The surface this minibinder covers on phosphopantetheine adenylyltransferase is the exposed edge of a β-sheet, with helices and largely hydrophobic patches on either side. All structures and binding outcomes here are computed predictions, and none has been measured in an assay.

Target sequence: MASIAVCPGSFDPVTYGHLDIIKRGAHIFEQVYVCVLNNSSKKPLFSVEERCELLREVTKDIPNITVETSQGLLIDYAKRKNAKAILRGLRAVSDFEYEMQGTSVNRVLDESIETFFMMTNNQYSFLSSSIVKEVARYNGSVSEFVPPEVELALQQKFRQG

Starting binder, 69 residues: HFPRLTREEIERILRKAVEKGDPIVLPEAEGVVQIGNVDEETFEKFKKIAKKFDPNAKVMWVEEFLRER

The two are predicted to dock like this:
Amino acid sequence: MASIAVCPGSFDPVTYGHLDIIKRGAHIFEQVYVCVLNNSSKKPLFSVEERCELLREVTKDIPNITVETSQGLLIDYAKRKNAKAILRGLRAVSDFEYEMQGTSVNRVLDESIETFFMMTNNQYSFLSSSIVKEVARYNGSVSEFVPPEVELALQQKFRQG
Amino acid sequence: HFPRLTREEIERILRKAVEKGDPIVLPEAEGVVQIGNVDEETFEKFKKIAKKFDPNAKVMWVEEFLRER
Repeated sequence: MASIAVCPGSFDPVTYGHLDIIKRGAHIFEQVYVCVLNNSSKKPLFSVEERCELLREVTKDIPNITVETSQGLLIDYAKRKNAKAILRGLRAVSDFEYEMQGTSVNRVLDESIETFFMMTNNQYSFLSSSIVKEVARYNGSVSEFVPPEVELALQQKFRQG
Repeated sequence: HFPRLTREEIERILRKAVEKGDPIVLPEAEGVVQIGNVDEETFEKFKKIAKKFDPNAKVMWVEEFLRER
């Protein structure tokens, strides 16, 4: 029986913090779907297509990873993939409390999926896509935060603008 | 109706996670919150949060959960 997990996120762009969780998930589960969320109200720096392409490039050596995008409810996507788990990273214990507030509503609806939380590696505990974009916007080095492919993509985005 | 992980699947997943030393929290499986590879202070913080949302939650270290077979 294949254990399938979905690892959702905006990935705008993907960081080493995201990759830490994705790699650990790929070790644990037989298949991991990395799902780029397409229904955020935020104005992303990268298009959905660009985010998927970067994810595929930086995960190309992990054979049980598939990158997809989805619109609509995450739980409906997980059902379509026959996933039994959602994989989420936590940077801090306070993230867990925030996540539990959201899951209380789903528990009432009796439509909850198991969520596995992993604390990010301590060296990435302060790392977010927002921080990476901010540093890159002002020509700071992000080489310690993102793979080279992502660093190049960030440089190209801010050179144009 | 959403398919759930079996006890055997949960145990296999948890063993793989703790083998690598990965900090992990599974907030509900078999009516138990399982927590692994965190220090005791962090465990107590997670436990406090879990009990805030369900005061009757049973919270265990992964190693304790695996021993209860």

The binder's first strand pairs with the sheet edge, with backbone hydrogen bonds from V25 to target F117 and from nearby P23 to target M119. Its first helix rests against target I28, F29 and F116, while its second covers the region around target F96 and M100. Each design is compared with the parent, meaning the best design so far.

## Design 1: P3E+I24L

If the binder acquires P3E+I24L, the complex is predicted to be about as stable as before. Loop position 3 only grazes target K84 either way. In the first strand, L24 gives up isoleucine's packing against target F116, which suggests that contact is dispensable. The parent stays.

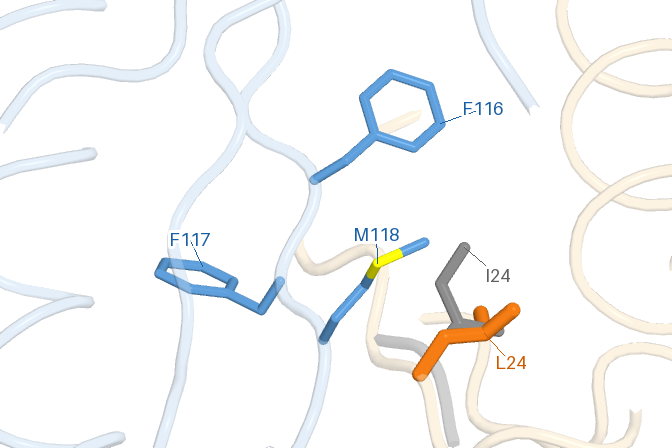
I24L beside target F116, F117 and M118, with the old side chain gray, the new one orange and target residues blue. Each close-up shows one of several predicted models, with close polar atoms joined by dashes; a bond that most other predictions lack is treated as absent in the text.

## Design 2: K16Y+P23Y+V25Y

In the K16Y+P23Y+V25Y variant, predicted recognition of the target is poorer. The original residues contact target I28, M119 and F96, respectively, but the mutant cannot be placed reliably and is dropped. Bulky tyrosines may crowd the strand pairing, though no single mutation can be blamed.

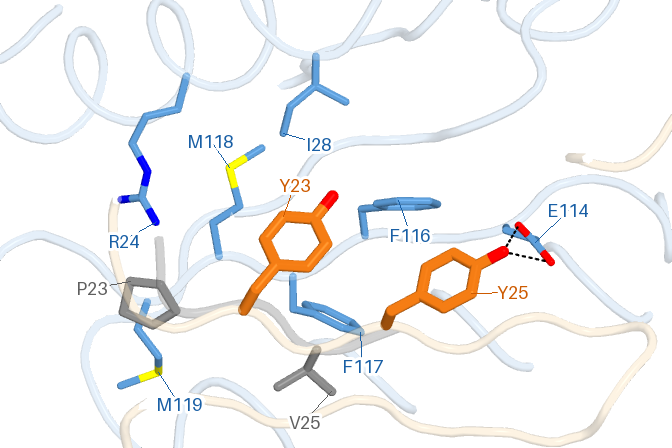
P23Y and V25Y with target R24, F117 and M119.

## Design 3: F2K+P27D+E30D

Swapped into the parent, F2K+P27D+E30D boosts predicted binding. In the first strand, P27 lies against target F96 and F117; D27 instead meets target M100, forms a salt bridge with target R107 and pairs its backbone with target T115. Aspartate has the backbone NH that proline lacks, which plausibly extends the sheet.

In the N-terminal loop, K2 trades hydrophobic packing for a salt bridge to target D110, while position 30 makes no lasting contact. All three mutations carry forward.

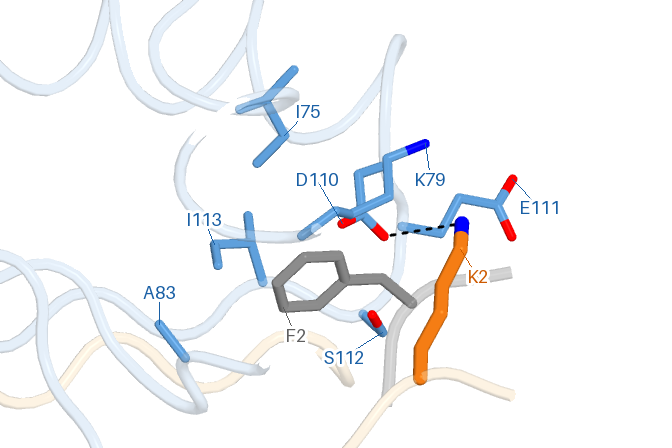
F2K with target I75, K79, D110 and S112.

## Design 4: K2P+K20R

As far as modelled binding goes, K2P+K20R is beneficial. P2 loses the salt bridge to target D110, but settles against target K79 and N82 and makes a backbone hydrogen bond to target S112. Removing a positive charge beside target K79 may help. R20, in the first helix, only brushes target R24. This becomes the parent.

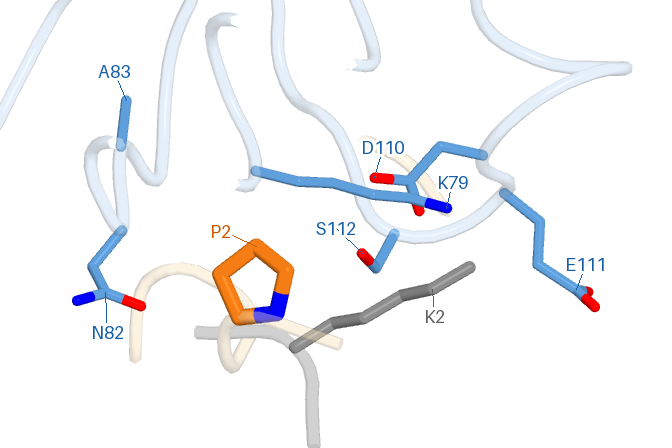
K2P with target K79, N82, D110 and S112.

## Design 5: V25I+A29V+W61Y

With V25I+A29V+W61Y, predicted binding goes down. I25 keeps valine's contacts with target F96 and F117, loop residue V29 adds packing against target R107, E111 and E114, and position 61 stays off the interface. The contacts don't explain the loss, and the parent is kept.

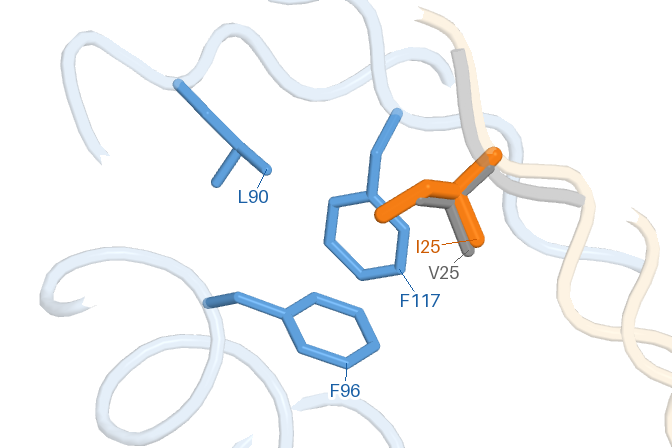
V25I with target L90, F96 and F117.

## Design 6: A17S+R20K

Give the binder A17S+R20K and the complex is expected to be less stable. In the first helix, S17 keeps alanine's contact with target I28 and also reaches target F116, but a hydroxyl may be costly among such greasy neighbours. K20 loses arginine's faint contact with target R24. Neither mutation is retained.

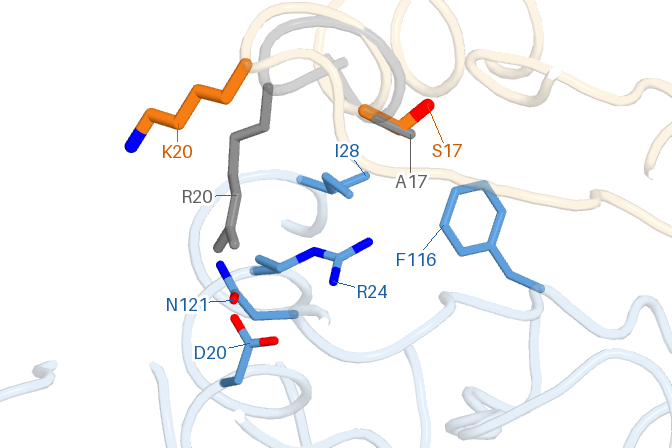
A17S and R20K with target R24, I28 and F116.

## Design 7: P3V+R12K+E19G

The P3V+R12K+E19G variant is predicted to recognize the target far more poorly. The contacts change too little to say why: loop residue V3 sits more firmly on target K84, and K12 loses a glancing contact with target M1. Position 19 has no steady contact, but glycine there could destabilize the first helix. The parent stands.

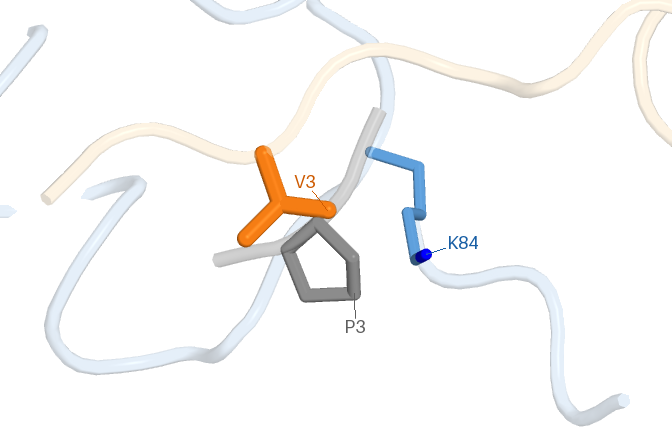
P3V beside target K84.

## Design 8: P2L+D27I

Introducing P2L+D27I impairs computed binding. L2 reproduces proline's contacts, so suspicion falls on I27. It lies against target F96, M100 and F117 but loses the salt bridge to target R107 and the backbone pairing with target T115. Extra hydrophobic contact seems a poor substitute, and the pair is discarded.

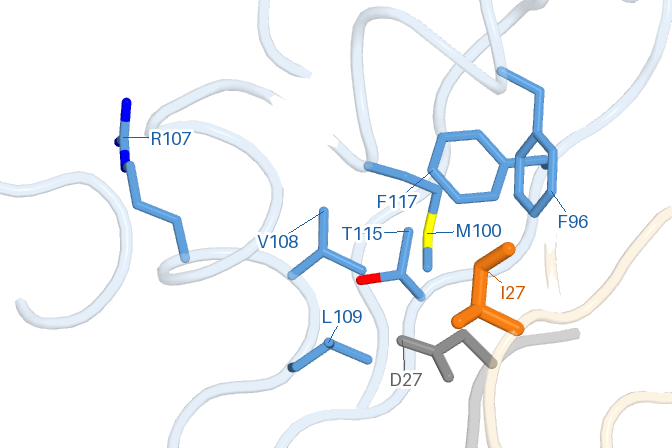
D27I with target F96, M100, R107 and T115.

## Design 9: R12E+L26P+Q34P

For predicted binding, R12E+L26P+Q34P is severely detrimental. P26 still touches target F116, as leucine does, but binder P23 loses its backbone bond to target M119 and V25 its packing against target F117. A proline in the middle of the pairing strand probably distorts it. Positions 12 and 34 have little or no target contact. The parent is unchanged.

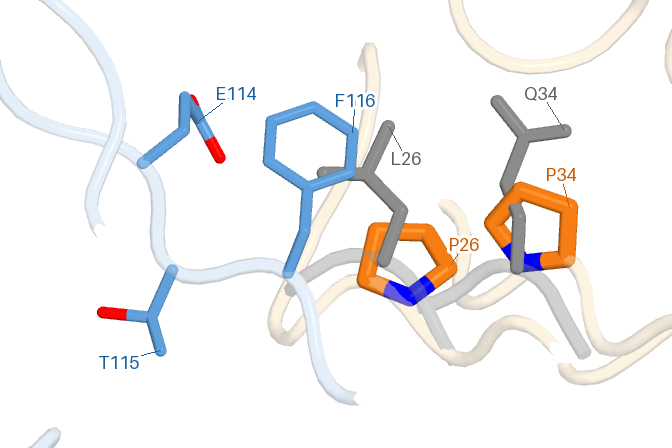
L26P and Q34P with target E114, T115 and F116.

## Design 10: R12E+E28G+V32T

What happens to predicted binding with R12E+E28G+V32T is that it goes up. Strand residue E28 holds a negative charge next to target E114, and glycine removes it. That relief is the likeliest explanation, since neither E12 nor T32 engages the target, although binder P2 also gains packing. All three carry forward, which makes R12E an unlikely culprit in design 9.

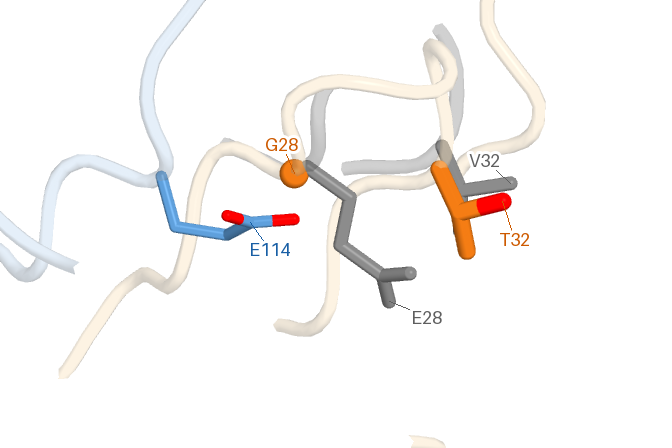
E28G and V32T with target E114.

## Design 11: A29S+E68R

Assuming the binder acquires A29S+E68R, the modelled complex is less stable. Loop residue S29 adds a hydrogen bond to target E114 but loses alanine's packing against target S112 and I113, and binder P2 sheds contacts too. Position 68, in the third helix, is off the interface. The two effects can't be separated, and the parent stays.

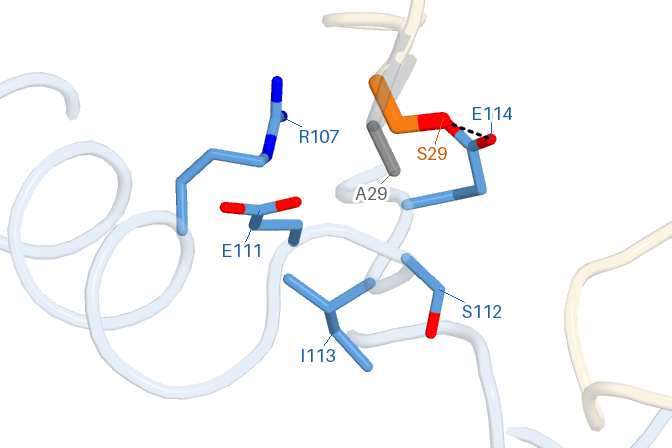
A29S with target S112, I113 and E114.

## Design 12: P2N+K16N+D27T

In the P2N+K16N+D27T variant, computed recognition is far poorer. N2 exchanges proline's broad packing for hydrogen bonds to target D110 and S112, and N16 nearly loses target I28. T27 still pairs with target T115, but offers target R107 a hydrogen bond in place of a salt bridge. Any of these could contribute, and none is kept.

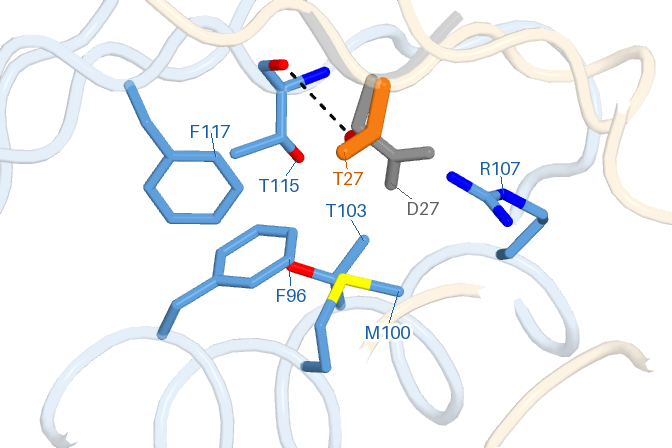
D27T with target F96, R107, T115 and F117.

## Design 13: T6S+L26P+Q34P

Placed in the parent, T6S+L26P+Q34P weakens predicted binding. P26 retains leucine's contact with target F116 but not with target E114, while positions 6 and 34 make no steady contact. As in design 9, proline in the pairing strand is the natural suspect. The design is set aside.

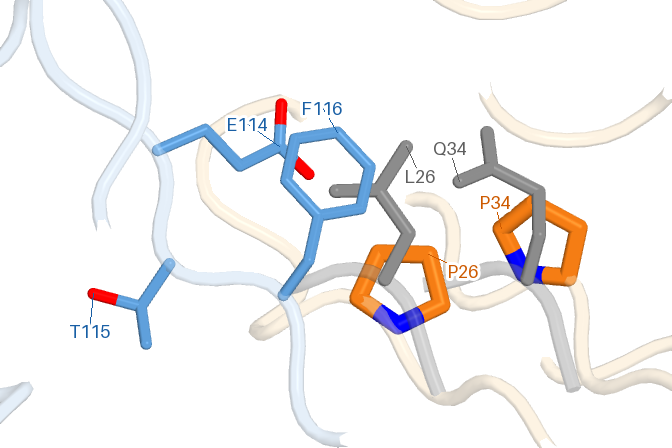
L26P and Q34P, shown with target E114, T115 and F116.

## Design 14: R4K+L5I+F53H

In terms of expected binding, R4K+L5I+F53H is strongly detrimental. In the loop, position 4 remains peripheral and I5 keeps leucine's contacts with target K84 and E114. In the second helix, F53 spans target E97, M100 and Q101; H53 keeps only M100 and adds a hydrogen bond to target S104. The smaller, more polar ring may cover this patch less well. The parent remains.

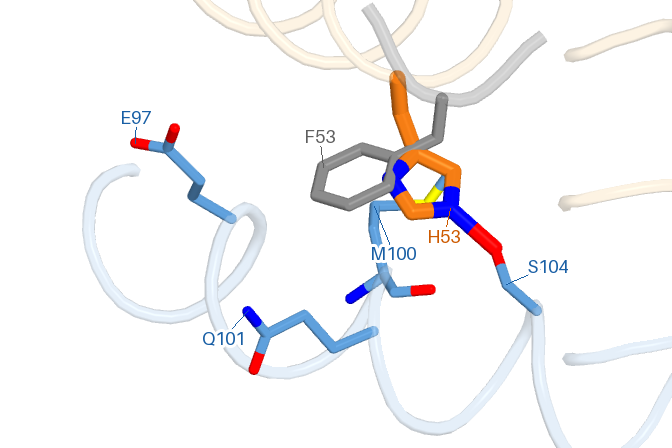
F53H with target E97, M100, Q101 and S104.

## Design 15: V18I+A29S+Q34P

With V18I+A29S+Q34P, modelled binding goes up. S29 again adds a hydrogen bond to target E114, this time staying against target S112, and binder L5 and L14 reach target F116. I18 and P34 have no steady target contact. Design 11 shows similar gains with the opposite outcome, so the contacts don't settle the cause; effects within the binder's fold may matter. This becomes the parent.

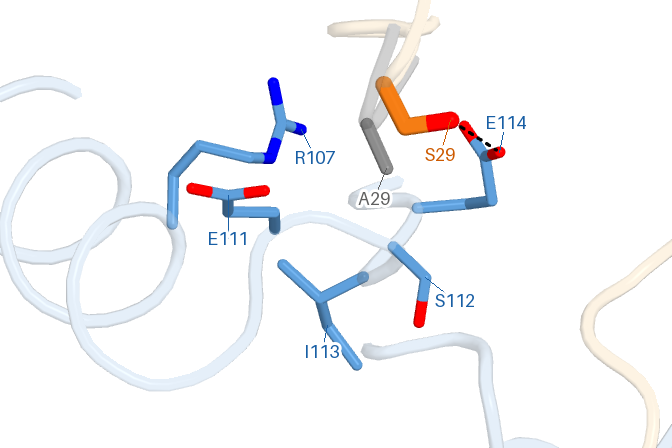
A29S among target R107, S112, I113 and E114.

## Design 16: L5Y+I10H

Once the binder carries L5Y+I10H, the complex is predicted to be less stable. Y5 loses leucine's contacts with target S3 and F116. In the first helix, H10 stays against target E114 and adds a hydrogen bond to it, which apparently doesn't make up for lost hydrophobic packing. Both are dropped.

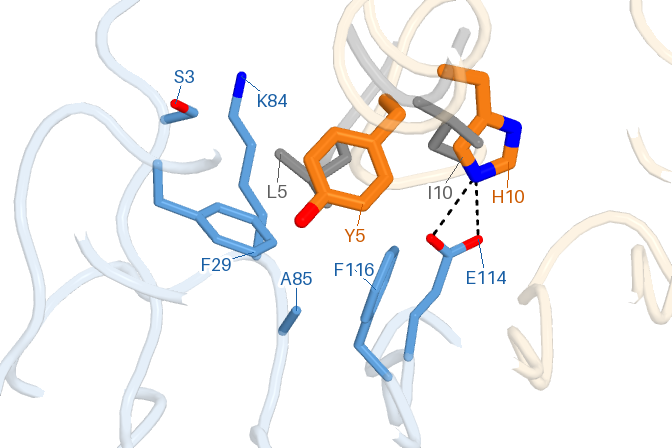
L5Y and I10H with target S3, K84, E114 and F116.

## Design 17: E9L+S29N+F46A

Predicted recognition is far poorer in the E9L+S29N+F46A variant, and no trustworthy binding geometry emerges. In the parent, E9 only skims the target's N-terminus, S29 bonds to target E114, and F46 reaches from the second helix to target L90, V93, F96 and M119. Removing that ring plausibly leaves a cavity, though F46A isn't tested alone. The parent is kept.

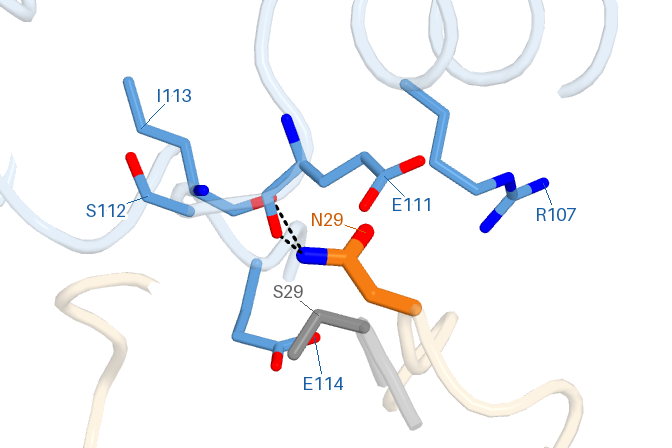
S29N with target R107, S112 and E114.

## Design 18: P23N+V25S+L26Q

Swapping in P23N+V25S+L26Q greatly impairs computed binding. S25 keeps the backbone bond to target F117 but loses valine's packing against target F96 and F117. N23 and Q26 form hydrogen bonds with target M119 and E114, respectively, yet polar side chains along this hydrophobic stretch probably cost more to desolvate than they return. None carries forward.

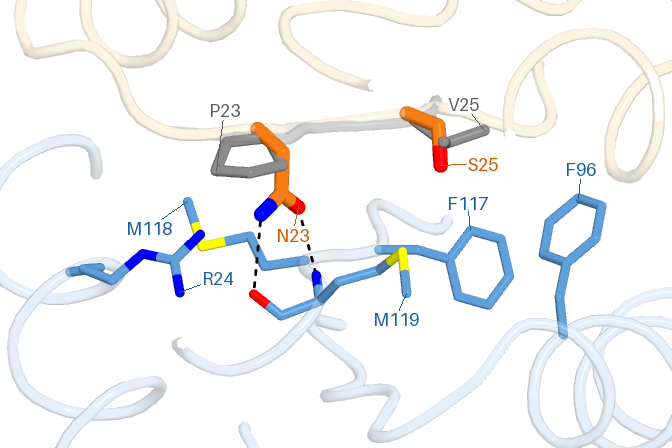
P23N and V25S with target R24, F96, F117 and M119.

## What this target wants

The best overall is design 15, predicted to bind far better than the start. It carries F2P+R12E+V18I+K20R+P27D+E28G+A29S+E30D+V32T+Q34P.

Final sequence: HPPRLTREEIEEILRKAIERGDPIVLDGSDGTVPIGNVDEETFEKFKKIAKKFDPNAKVMWVEEFLRER

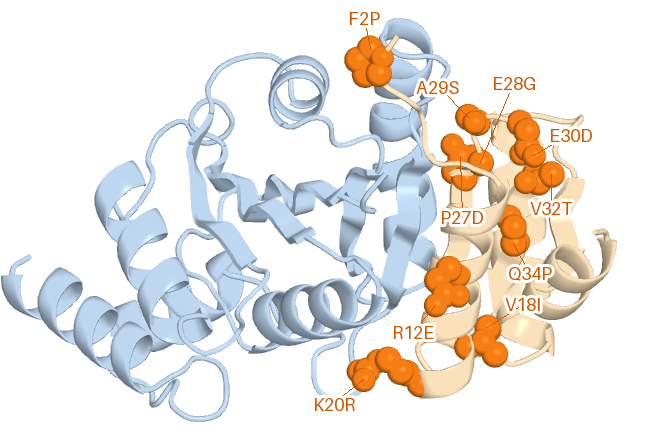
The whole final complex, with the target pale blue, the binder pale orange and side chains that differ from the start as orange spheres.

The predictions favor a binder strand that pairs with target M119, F117 and T115. Along it they favor nonpolar P23, V25 and L26, then aspartate at 27 to meet target R107, and glycine over glutamate at 28, beside target E114. Small residues, alanine or serine, suit binder position 29.

On the flanks, the favored designs keep binder F46 and F53 over the patch around target F96 and M100, and aliphatic L5, I13 and L14 against target F116. Salt bridges from binder D22 to target R24 and from binder K52 to target E97 line the rim.

Because the mutations come in groups, single-position rules are inferences. Still, the predictions argue against proline at binder position 26, bulky or polar replacements at 23 and 25, losing the charge at 27, and shrinking the rings at 46 and 53.